# Fitting a minibinder to a bacterial VOC family protein

The target was a bacterial protein of the vicinal oxygen chelate (VOC) family. Its site centered on an exposed strand, flanked by a helix and a proline-rich loop.

Target sequence: MADSPLTGIAHIGLRVFELARSRAFYDQLGFEFIMGPVGPEPIALLRHPAGIELNLILNGISGDAGNMLMDAVDKHAGYTHVAFEVRDMAQTQEMLRTAGIAVTEGPIDFPGGARALFIRDPDRNVVELNQPAT

Starting minibinder, 71 residues: VRWEVSIKRAEDDDDDDYVLDFVRIDEDEDGNEVEEKGEMYISKKLAEALEGNKEAVEALADFALERARRR

Backbone model:
Amino acid sequence: MADSPLTGIAHIGLRVFELARSRAFYDQLGFEFIMGPVGPEPIALLRHPAGIELNLILNGISGDAGNMLMDAVDKHAGYTHVAFEVRDMAQTQEMLRTAGIAVTEGPIDFPGGARALFIRDPDRNVVELNQPAT
Amino acid sequence: VRWEVSIKRAEDDDDDDYVLDFVRIDEDEDGNEVEEKGEMYISKKLAEALEGNKEAVEALADFALERARRR
Repeated sequence: MADSPLTGIAHIGLRVFELARSRAFYDQLGFEFIMGPVGPEPIALLRHPAGIELNLILNGISGDAGNMLMDAVDKHAGYTHVAFEVRDMAQTQEMLRTAGIAVTEGPIDFPGGARALFIRDPDRNVVELNQPAT
Repeated sequence: VRWEVSIKRAEDDDDDDYVLDFVRIDEDEDGNEVEEKGEMYISKKLAEALEGNKEAVEALADFALERARRR
């Protein structure tokens, strides 16, 4: 029997160009600022009441470098997005509308009953909001 | 090792953040006194949780310095 020592996701690391606007964006999704900048990168620590920890990594180069994954014509290897679970797609769309956050794709209905939509944070990082099948 | 720590409300209060300022005072291998200084923002909620607990504030400051030294 092969046992995996993995027990979950500890946090998500996300490089951003600046703290203030990214913090404000994730606040609209319910993340709370905890502390930072801290460490050599440095990072700011955000946490969602649902138990999601997000480290905003503050050493991103804006401007000419842009978002290398999302702005390039060529497809480069790398993590493309994060997907957060939501309880209700209609409630999610209303939250986004109230916050002024544009839906960039979806809602999409998947086989099996899941639904998802996609948004962009201020640095064009992709966030999926996914209602699992009931 | 001894600490000088303070927490005060950030002057720009758009987010109601606080600033933790800290100085760690220690001796190097030659016996000379050395200082390591730092500061970081903390949330109002964290600042309130730390109120009156200097030992906890020092632990948080130590965590911040240890992360900075990982290089």

All structures and outcomes here were computed, so each statement about binding is a prediction, not a measurement.

Initially, the binder's third strand and adjoining loop made backbone hydrogen bonds to target Ile34 and Gly36. Its two helices touched target Met35, and an acidic loop faced target Arg23. Each round mutated the best design so far, called the template. Mutated residues always belong to the binder, and their contact partners to the target.

## The paired strands and neighboring helices

Round 1 changed methionine 40 to leucine and tyrosine 41 to leucine. Met40 had rested on Val38, while Tyr41 lay against Phe33 and bonded to Gly36. The predicted call was flat binding. Leu40 touched Gly36 instead, and Leu41 kept both contacts, suggesting that an aromatic ring was optional there.

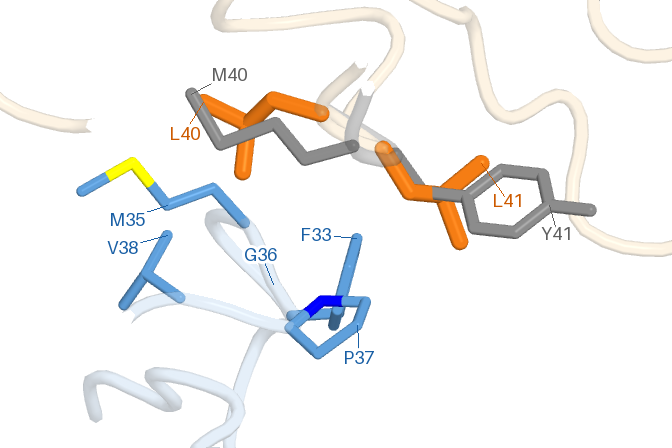
Methionine 40 and tyrosine 41 to leucine near target Phe33, Gly36 and Val38, with old side chains gray, new ones orange and target residues blue. Only one of the repeated predictions is pictured each time, with dashes for its possible hydrogen bonds; the description keeps to bonds found in a majority of the models.

Round 2 combined tyrosine 41 to histidine, leucine 46 to alanine, phenylalanine 63 to tyrosine and arginine 70 to histidine. Tyr41 had met Phe33, Leu46 and more faintly Phe63 had met Met35, and Arg70 grazed Pro40. This variant was predicted to bind less favorably than the template. No reliable pose emerged; reduced hydrophobic cover was a possible cause.

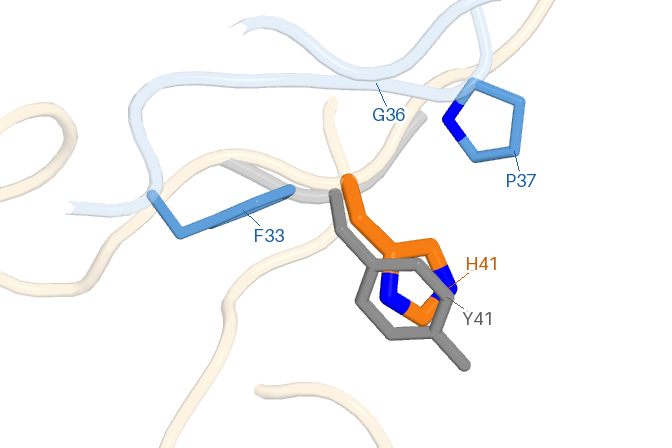
Tyrosine 41 to histidine near target Phe33 and Gly36.

Round 3 took glycine 38 to glutamate, leucine 46 to valine and alanine 68 to glycine. Gly38 had no regular partner, Leu46 touched Met35, and Ala68 brushed Gly39 and Pro40. The interface was predicted to weaken. The binder could not be placed confidently, leaving no contacts to explain why.

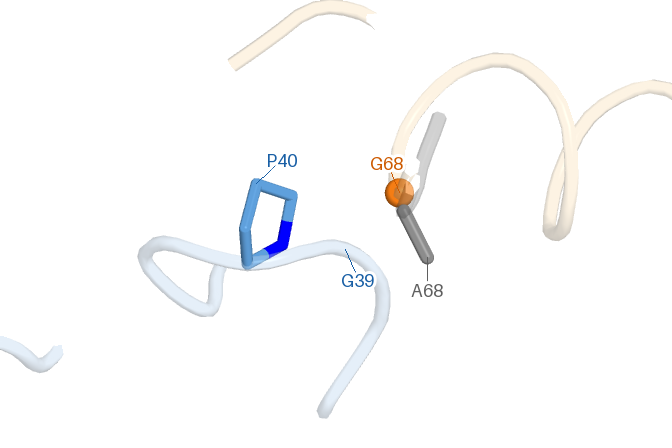
Alanine 68 to glycine near target Gly39 and Pro40.

## The acidic loop and second helix

Round 4 changed aspartate 15 to tyrosine, tyrosine 41 to leucine, arginine 67 to lysine and arginine 71 to asparagine. Asp15 and Arg67 had formed salt bridges with Arg23 and Glu41 respectively, Tyr41 met Phe33, and Arg71 was free. The result was a tighter predicted binder, and it became the template. Tyr15 lay against Arg23, Leu41 kept its contacts, Lys67 met Val38, and binder Met40 reached Met35. Added packing may have outweighed the two lost salt bridges, though no single mutation could be credited.

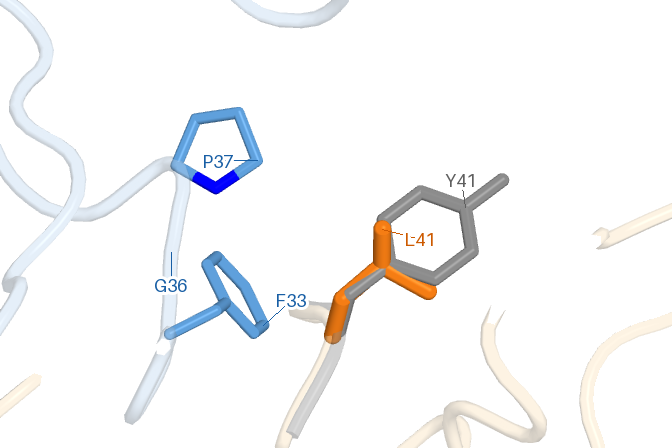
Tyrosine 41 to leucine beside target Phe33 and Gly36.

Round 5 tried tyrosine 15 to asparagine, aspartate 16 to glycine and arginine 70 to serine. Tyr15 had leaned on Arg23, Asp16 had no partner, and Arg70 skimmed Pro40. Predicted binding stayed level with the template. Asn15 still touched Arg23, apparently needing no ring to do so, and the other two positions remained peripheral.

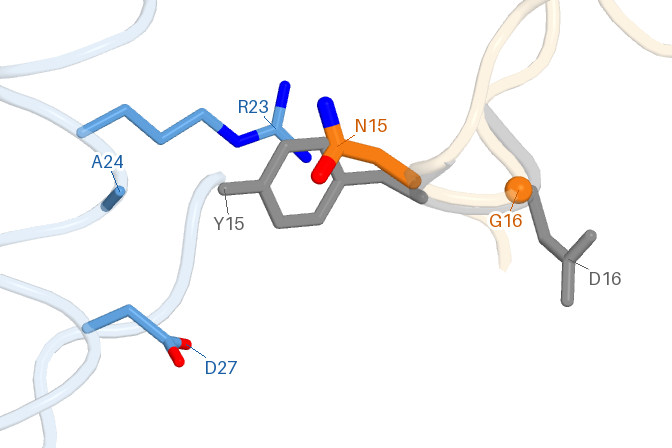
Tyrosine 15 to asparagine and aspartate 16 to glycine near target Arg23 and Asp27.

Round 6 brought aspartate 17 to leucine, methionine 40 to leucine, leucine 60 to tyrosine and arginine 70 to lysine. Asp17 had paired with Arg23 and touched Phe33, Met40 and Leu60 shared Met35, and Arg70 skimmed Pro40. The computed verdict was sharply weaker binding, with no dependable pose. Leu40 had been tolerated earlier, so losing the salt bridge or burying a tyrosine hydroxyl seemed likelier causes.

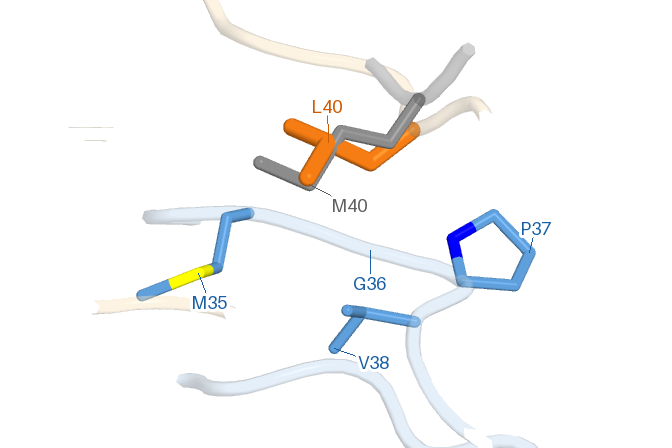
Methionine 40 to leucine near target Met35 and Val38.

Round 7 changed leucine 60 to phenylalanine and alanine 68 to glycine. Leu60 had sat on Met35, and Ala68 brushed Gly39 and Pro40. The variant was predicted to bind more favorably and became the template. Phe60 stayed on Met35, joined by binder Ala64 and Lys67, and Lys67 gained a salt bridge to Glu53. Binder Phe63 let go of Met35, Lys67 of Val38, and Ser43 of its packing against Ile34. Aromatic rings sit well against methionine sulfur, which may have favored this arrangement.

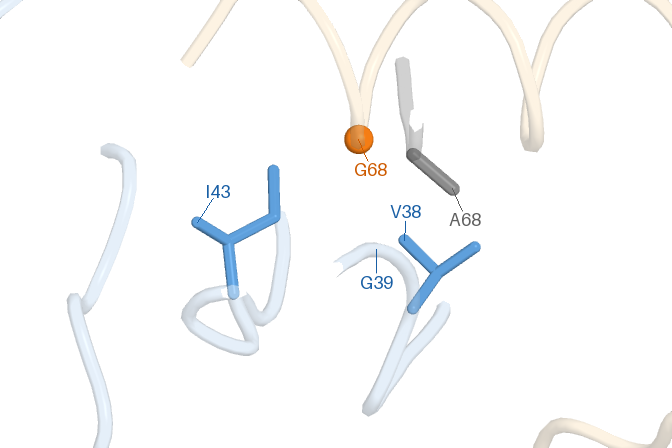
Alanine 68 to glycine near target Val38, Gly39 and Ile43, with the old binder laid onto the new pose.

## The interface rim and the binder's tail

Round 8 combined tyrosine 15 to arginine, glutamate 39 to lysine, serine 43 to asparagine and phenylalanine 60 to leucine. Tyr15 had touched Arg23 and now also hydrogen-bonded to Asp27; Glu39 grazed Pro37, Ser43 met Phe33 and Ile34, and Phe60 covered Met35. The modelled interface became much weaker. Arg15 put positive charge beside Arg23, and binder Ala64 and Lys67 left Met35. These changes probably outweighed Asn43's new hydrogen bonds to Glu32 and Phe33.

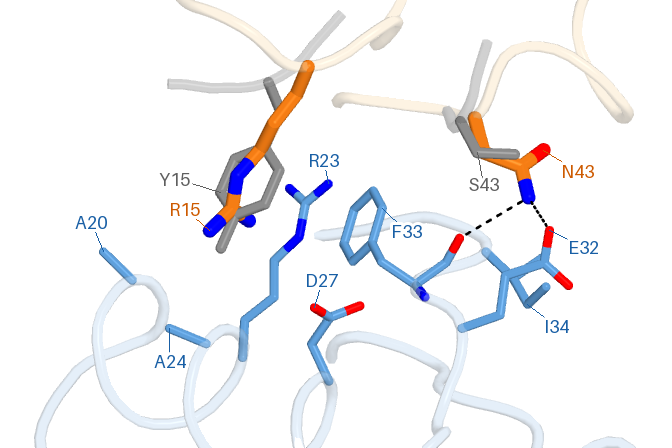
Serine 43 to asparagine and tyrosine 15 to arginine near target Arg23, Glu32, Phe33 and Ile34.

Round 9 changed only asparagine 71 to glutamine. In this template, Asn71 hydrogen-bonded to Glu41. The prediction was neither tighter nor looser. Gln71 hardly reached Glu41, implying that this terminal bond contributed little.

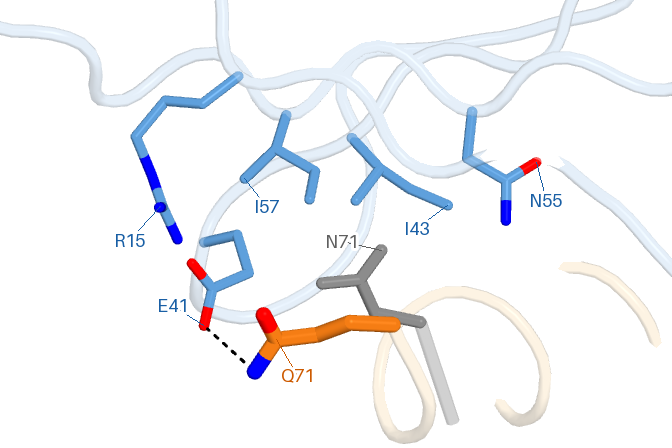
Asparagine 71 to glutamine near target Glu41 and Ile43.

Round 10 made isoleucine 42 to tyrosine, alanine 64 to valine and lysine 67 to asparagine. Ile42 had skimmed Phe33 through Met35, Ala64 and Lys67 pressed on Met35, and Lys67 paired with Glu53. Predicted binding fell far below the template, without a credible pose. Larger residues may have crowded Met35, while asparagine could not supply lysine's reach or charge.

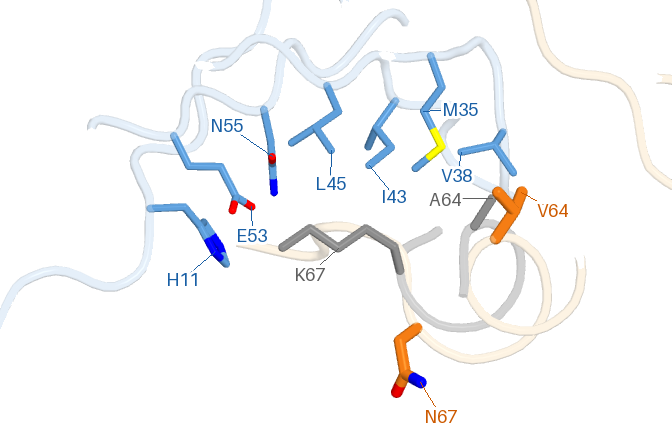
Lysine 67 to asparagine and alanine 64 to valine near target Met35 and Glu53, with the variant laid onto the earlier pose.

Round 11 tried tyrosine 15 to aspartate, aspartate 17 to tyrosine, isoleucine 42 to leucine and lysine 45 to arginine. Tyr15 and Asp17 had engaged Arg23, Ile42 skimmed the target strand, and Lys45 grazed Glu32. The forecast was a steep drop in binding, and the pose was unresolved. As in round 6, Asp17's salt bridge was a suspect, though never tested alone.

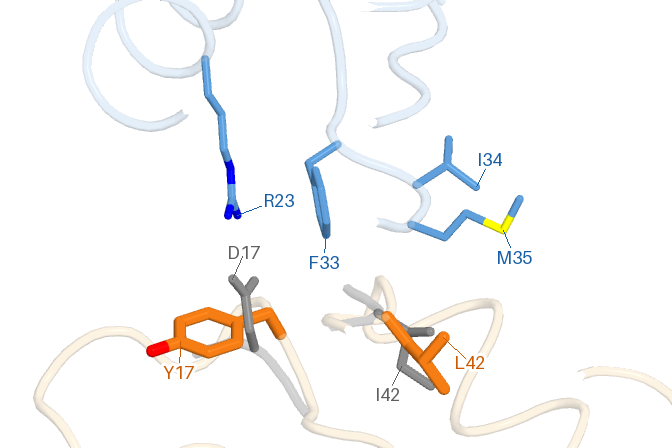
Aspartate 17 to tyrosine and isoleucine 42 to leucine near target Arg23, Phe33 and Met35.

## The third strand and the helix ends

Round 12 returned leucine 41 to tyrosine. Leu41 had lain on Phe33, with its backbone bonded to Gly36. In simulations, the variant was predicted to bind about as favorably as the template. Tyr41 preserved both contacts, and binder Asn71 added a backbone hydrogen bond to His11. Either large hydrophobic side chain apparently served.

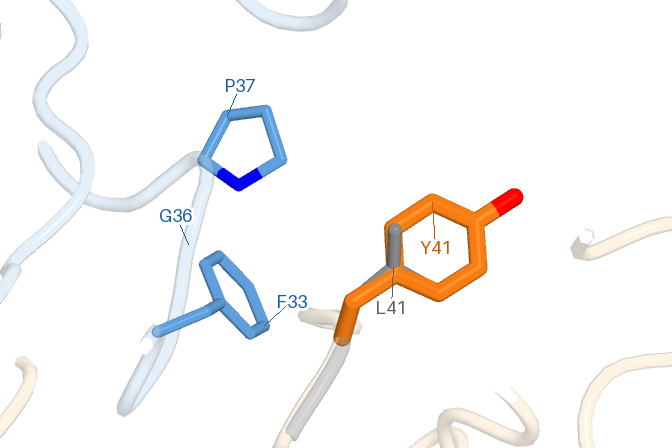
Leucine 41 to tyrosine beside target Phe33 and Gly36.

Round 13 combined tyrosine 15 to asparagine, glycine 68 to alanine and asparagine 71 to arginine. Tyr15 had met Arg23 and Asp27, Gly68 brushed the loop around Gly39, and Asn71 bonded to Glu41. The interface was expected to be neither stronger nor weaker. Asn15 kept Arg23, Ala68 packed against Val38 and Ile43, and Arg71 approached the like-charged target Arg15. Tolerance of Ala68 hinted that Phe60 had mattered more in round 7.

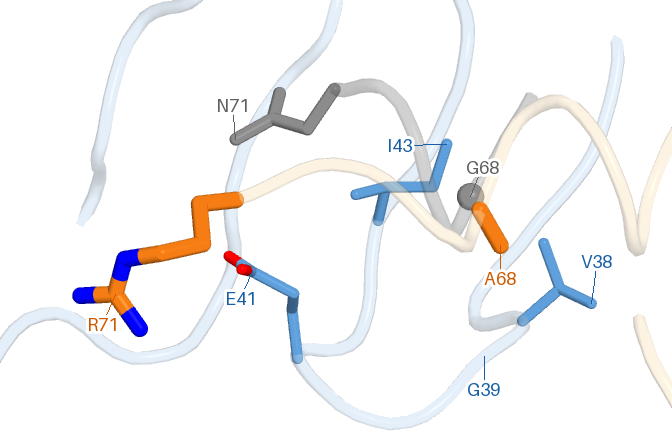
Asparagine 71 to arginine and glycine 68 to alanine near target Val38, Glu41 and Ile43, with the old binder laid onto the new pose.

Round 14 changed leucine 41 to histidine, isoleucine 42 to tryptophan, lysine 67 to methionine and asparagine 71 to histidine. Leu41 and Ile42 had lined the target strand, Lys67 met Met35 and Glu53, and Asn71 held Glu41. The result was a much looser predicted binder with no trustworthy pose. Like round 10, it enlarged position 42 and removed Lys67's charge, either of which could have hurt.

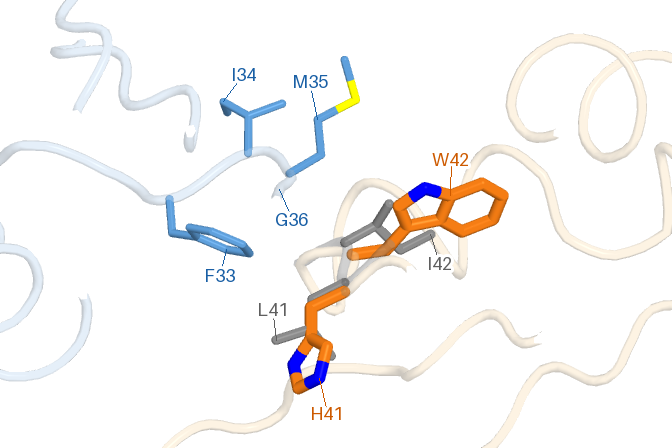
Leucine 41 to histidine and isoleucine 42 to tryptophan along target Phe33 to Gly36.

Round 15 took lysine 45 to histidine, arginine 69 to phenylalanine and asparagine 71 to tryptophan. Lys45 had grazed Glu32, Arg69 grazed Pro40, and Asn71 bonded to Glu41. Computed binding dropped far below the template, with no settled pose. Those modest contacts did not explain so large a loss.

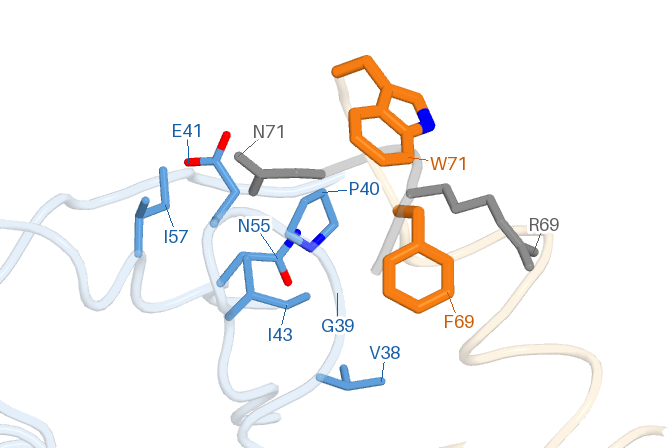
Asparagine 71 to tryptophan and arginine 69 to phenylalanine near target Pro40 and Glu41, with the variant laid onto the earlier pose.

## The helix faces and the adjoining sheet

Round 16 tried tyrosine 15 to histidine, phenylalanine 60 to leucine, alanine 64 to threonine and arginine 69 to glutamine. Tyr15 had met Arg23 and Asp27, Phe60 and Ala64 covered Met35, and Arg69 grazed Pro40. The predicted call was weaker binding. The pose shifted: His15 kept Arg23, Thr64 reached Val38 and Gly39, and binder Met40 and Lys67 left Met35, although Leu60 stayed and Ile42 arrived. Disturbing that cluster probably contributed.

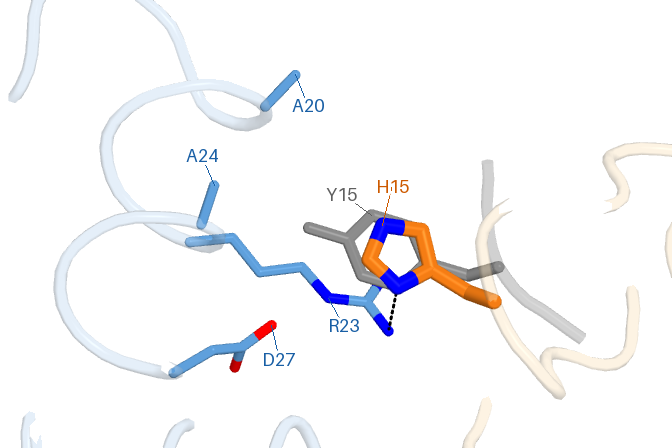
Tyrosine 15 to histidine near target Arg23 and Asp27.

Round 17 changed leucine 46 to valine alone. By now, Leu46 made only faint contact with Ile34. The variant was expected to bind more favorably and became the template. Val46 and binder Phe60 both packed against Ile34, Phe63 reached target Leu45, and Ser43 gained a hydrogen bond to Phe33's backbone, while Asp17 left Phe33. The shorter side chain perhaps allowed closer seating in this template, although it had belonged to round 3's combination, which was predicted to be weaker.

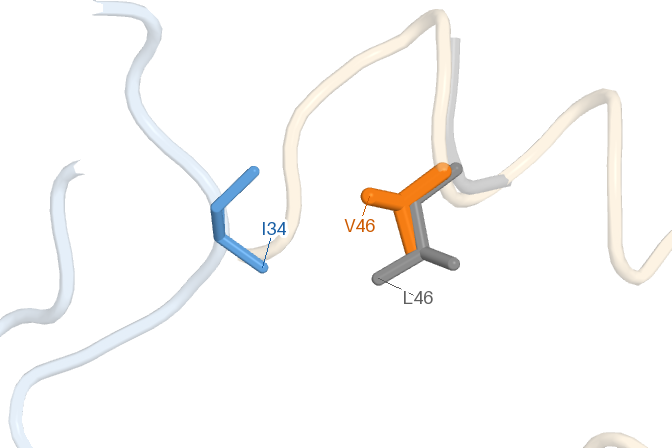
Leucine 46 to valine beside target Ile34.

Round 18 changed glutamate 55 to lysine and arginine 70 to serine, neither of which had a lasting target contact. The modelled interface held its strength. Both replacements also stayed clear, which probably explained why even a charge reversal made little difference.

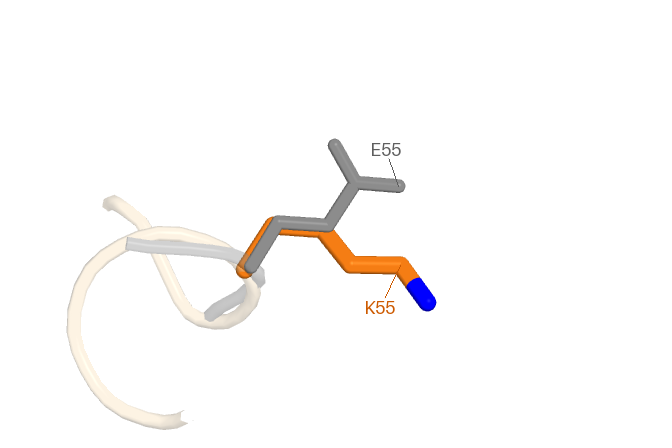
Glutamate 55 to lysine, with no target residue near enough to draw.

Round 19 combined aspartate 16 to glycine, leucine 20 to phenylalanine and glycine 38 to glutamate. None had consistently touched the target. The prediction was a tighter binder, and all three were kept. Glu38 lay against target Val38 and hydrogen-bonded to Gly39's backbone, while binder Met40 gained Val38 and Phe63 regained Met35. Glu38 was the likeliest contributor, but Gly16 and Phe20, still out of contact, could have acted through the binder's fold.

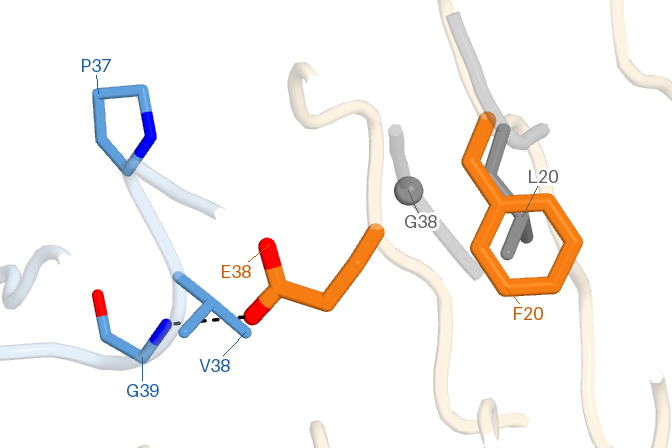
Glycine 38 to glutamate and leucine 20 to phenylalanine, shown with target Pro37, Val38 and Gly39.

## What this target wants

The best design came from round 19 and also carried the mutations of rounds 4, 7 and 17. It had a confident modelled interface and was predicted to bind far better than the start.

Final sequence: VRWEVSIKRAEDDDYGDYVFDFVRIDEDEDGNEVEEKEEMLISKKVAEALEGNKEAVEAFADFALEKGRRN

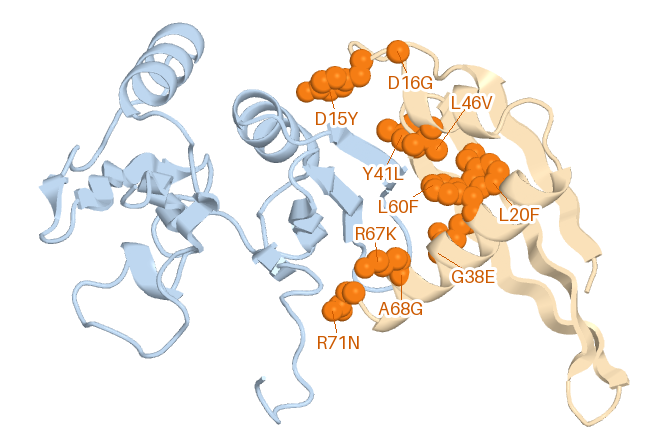
The final complex, with the target pale blue, the binder pale orange and side chains that differ from the start as orange spheres.

The predictions favored backbone pairing from binder positions 41 and 43 to target Gly36 and Ile34, with leucine or tyrosine at 41 against target Phe33. They also favored nonpolar cover around target Met35, supplied by binder Met40, Ile42, Phe60, Phe63, the small Ala64 and Lys67's hydrocarbon stem. Once that cover was established, a compact valine at 46 suited target Ile34.

Around this core, the favored design paired binder Asp17 with target Arg23, Lys67 with target Glu53, and Lys45 with target Glu32, while binder Glu38 reached the backbone of target Gly39. Binder positions 16, 55 and 70 looked permissive, and 15 and 71 accepted some polar alternatives.

The predictions argued against positive charge beside target Arg23, histidine at binder position 41, bulky rings at 42, larger residues at 64, and replacing Asp17, Phe60 or Lys67. Those warnings all came from combined mutations, so each remains an inference. Context mattered too: the three mutations that together lowered predicted binding in round 3 all ended up in the best design.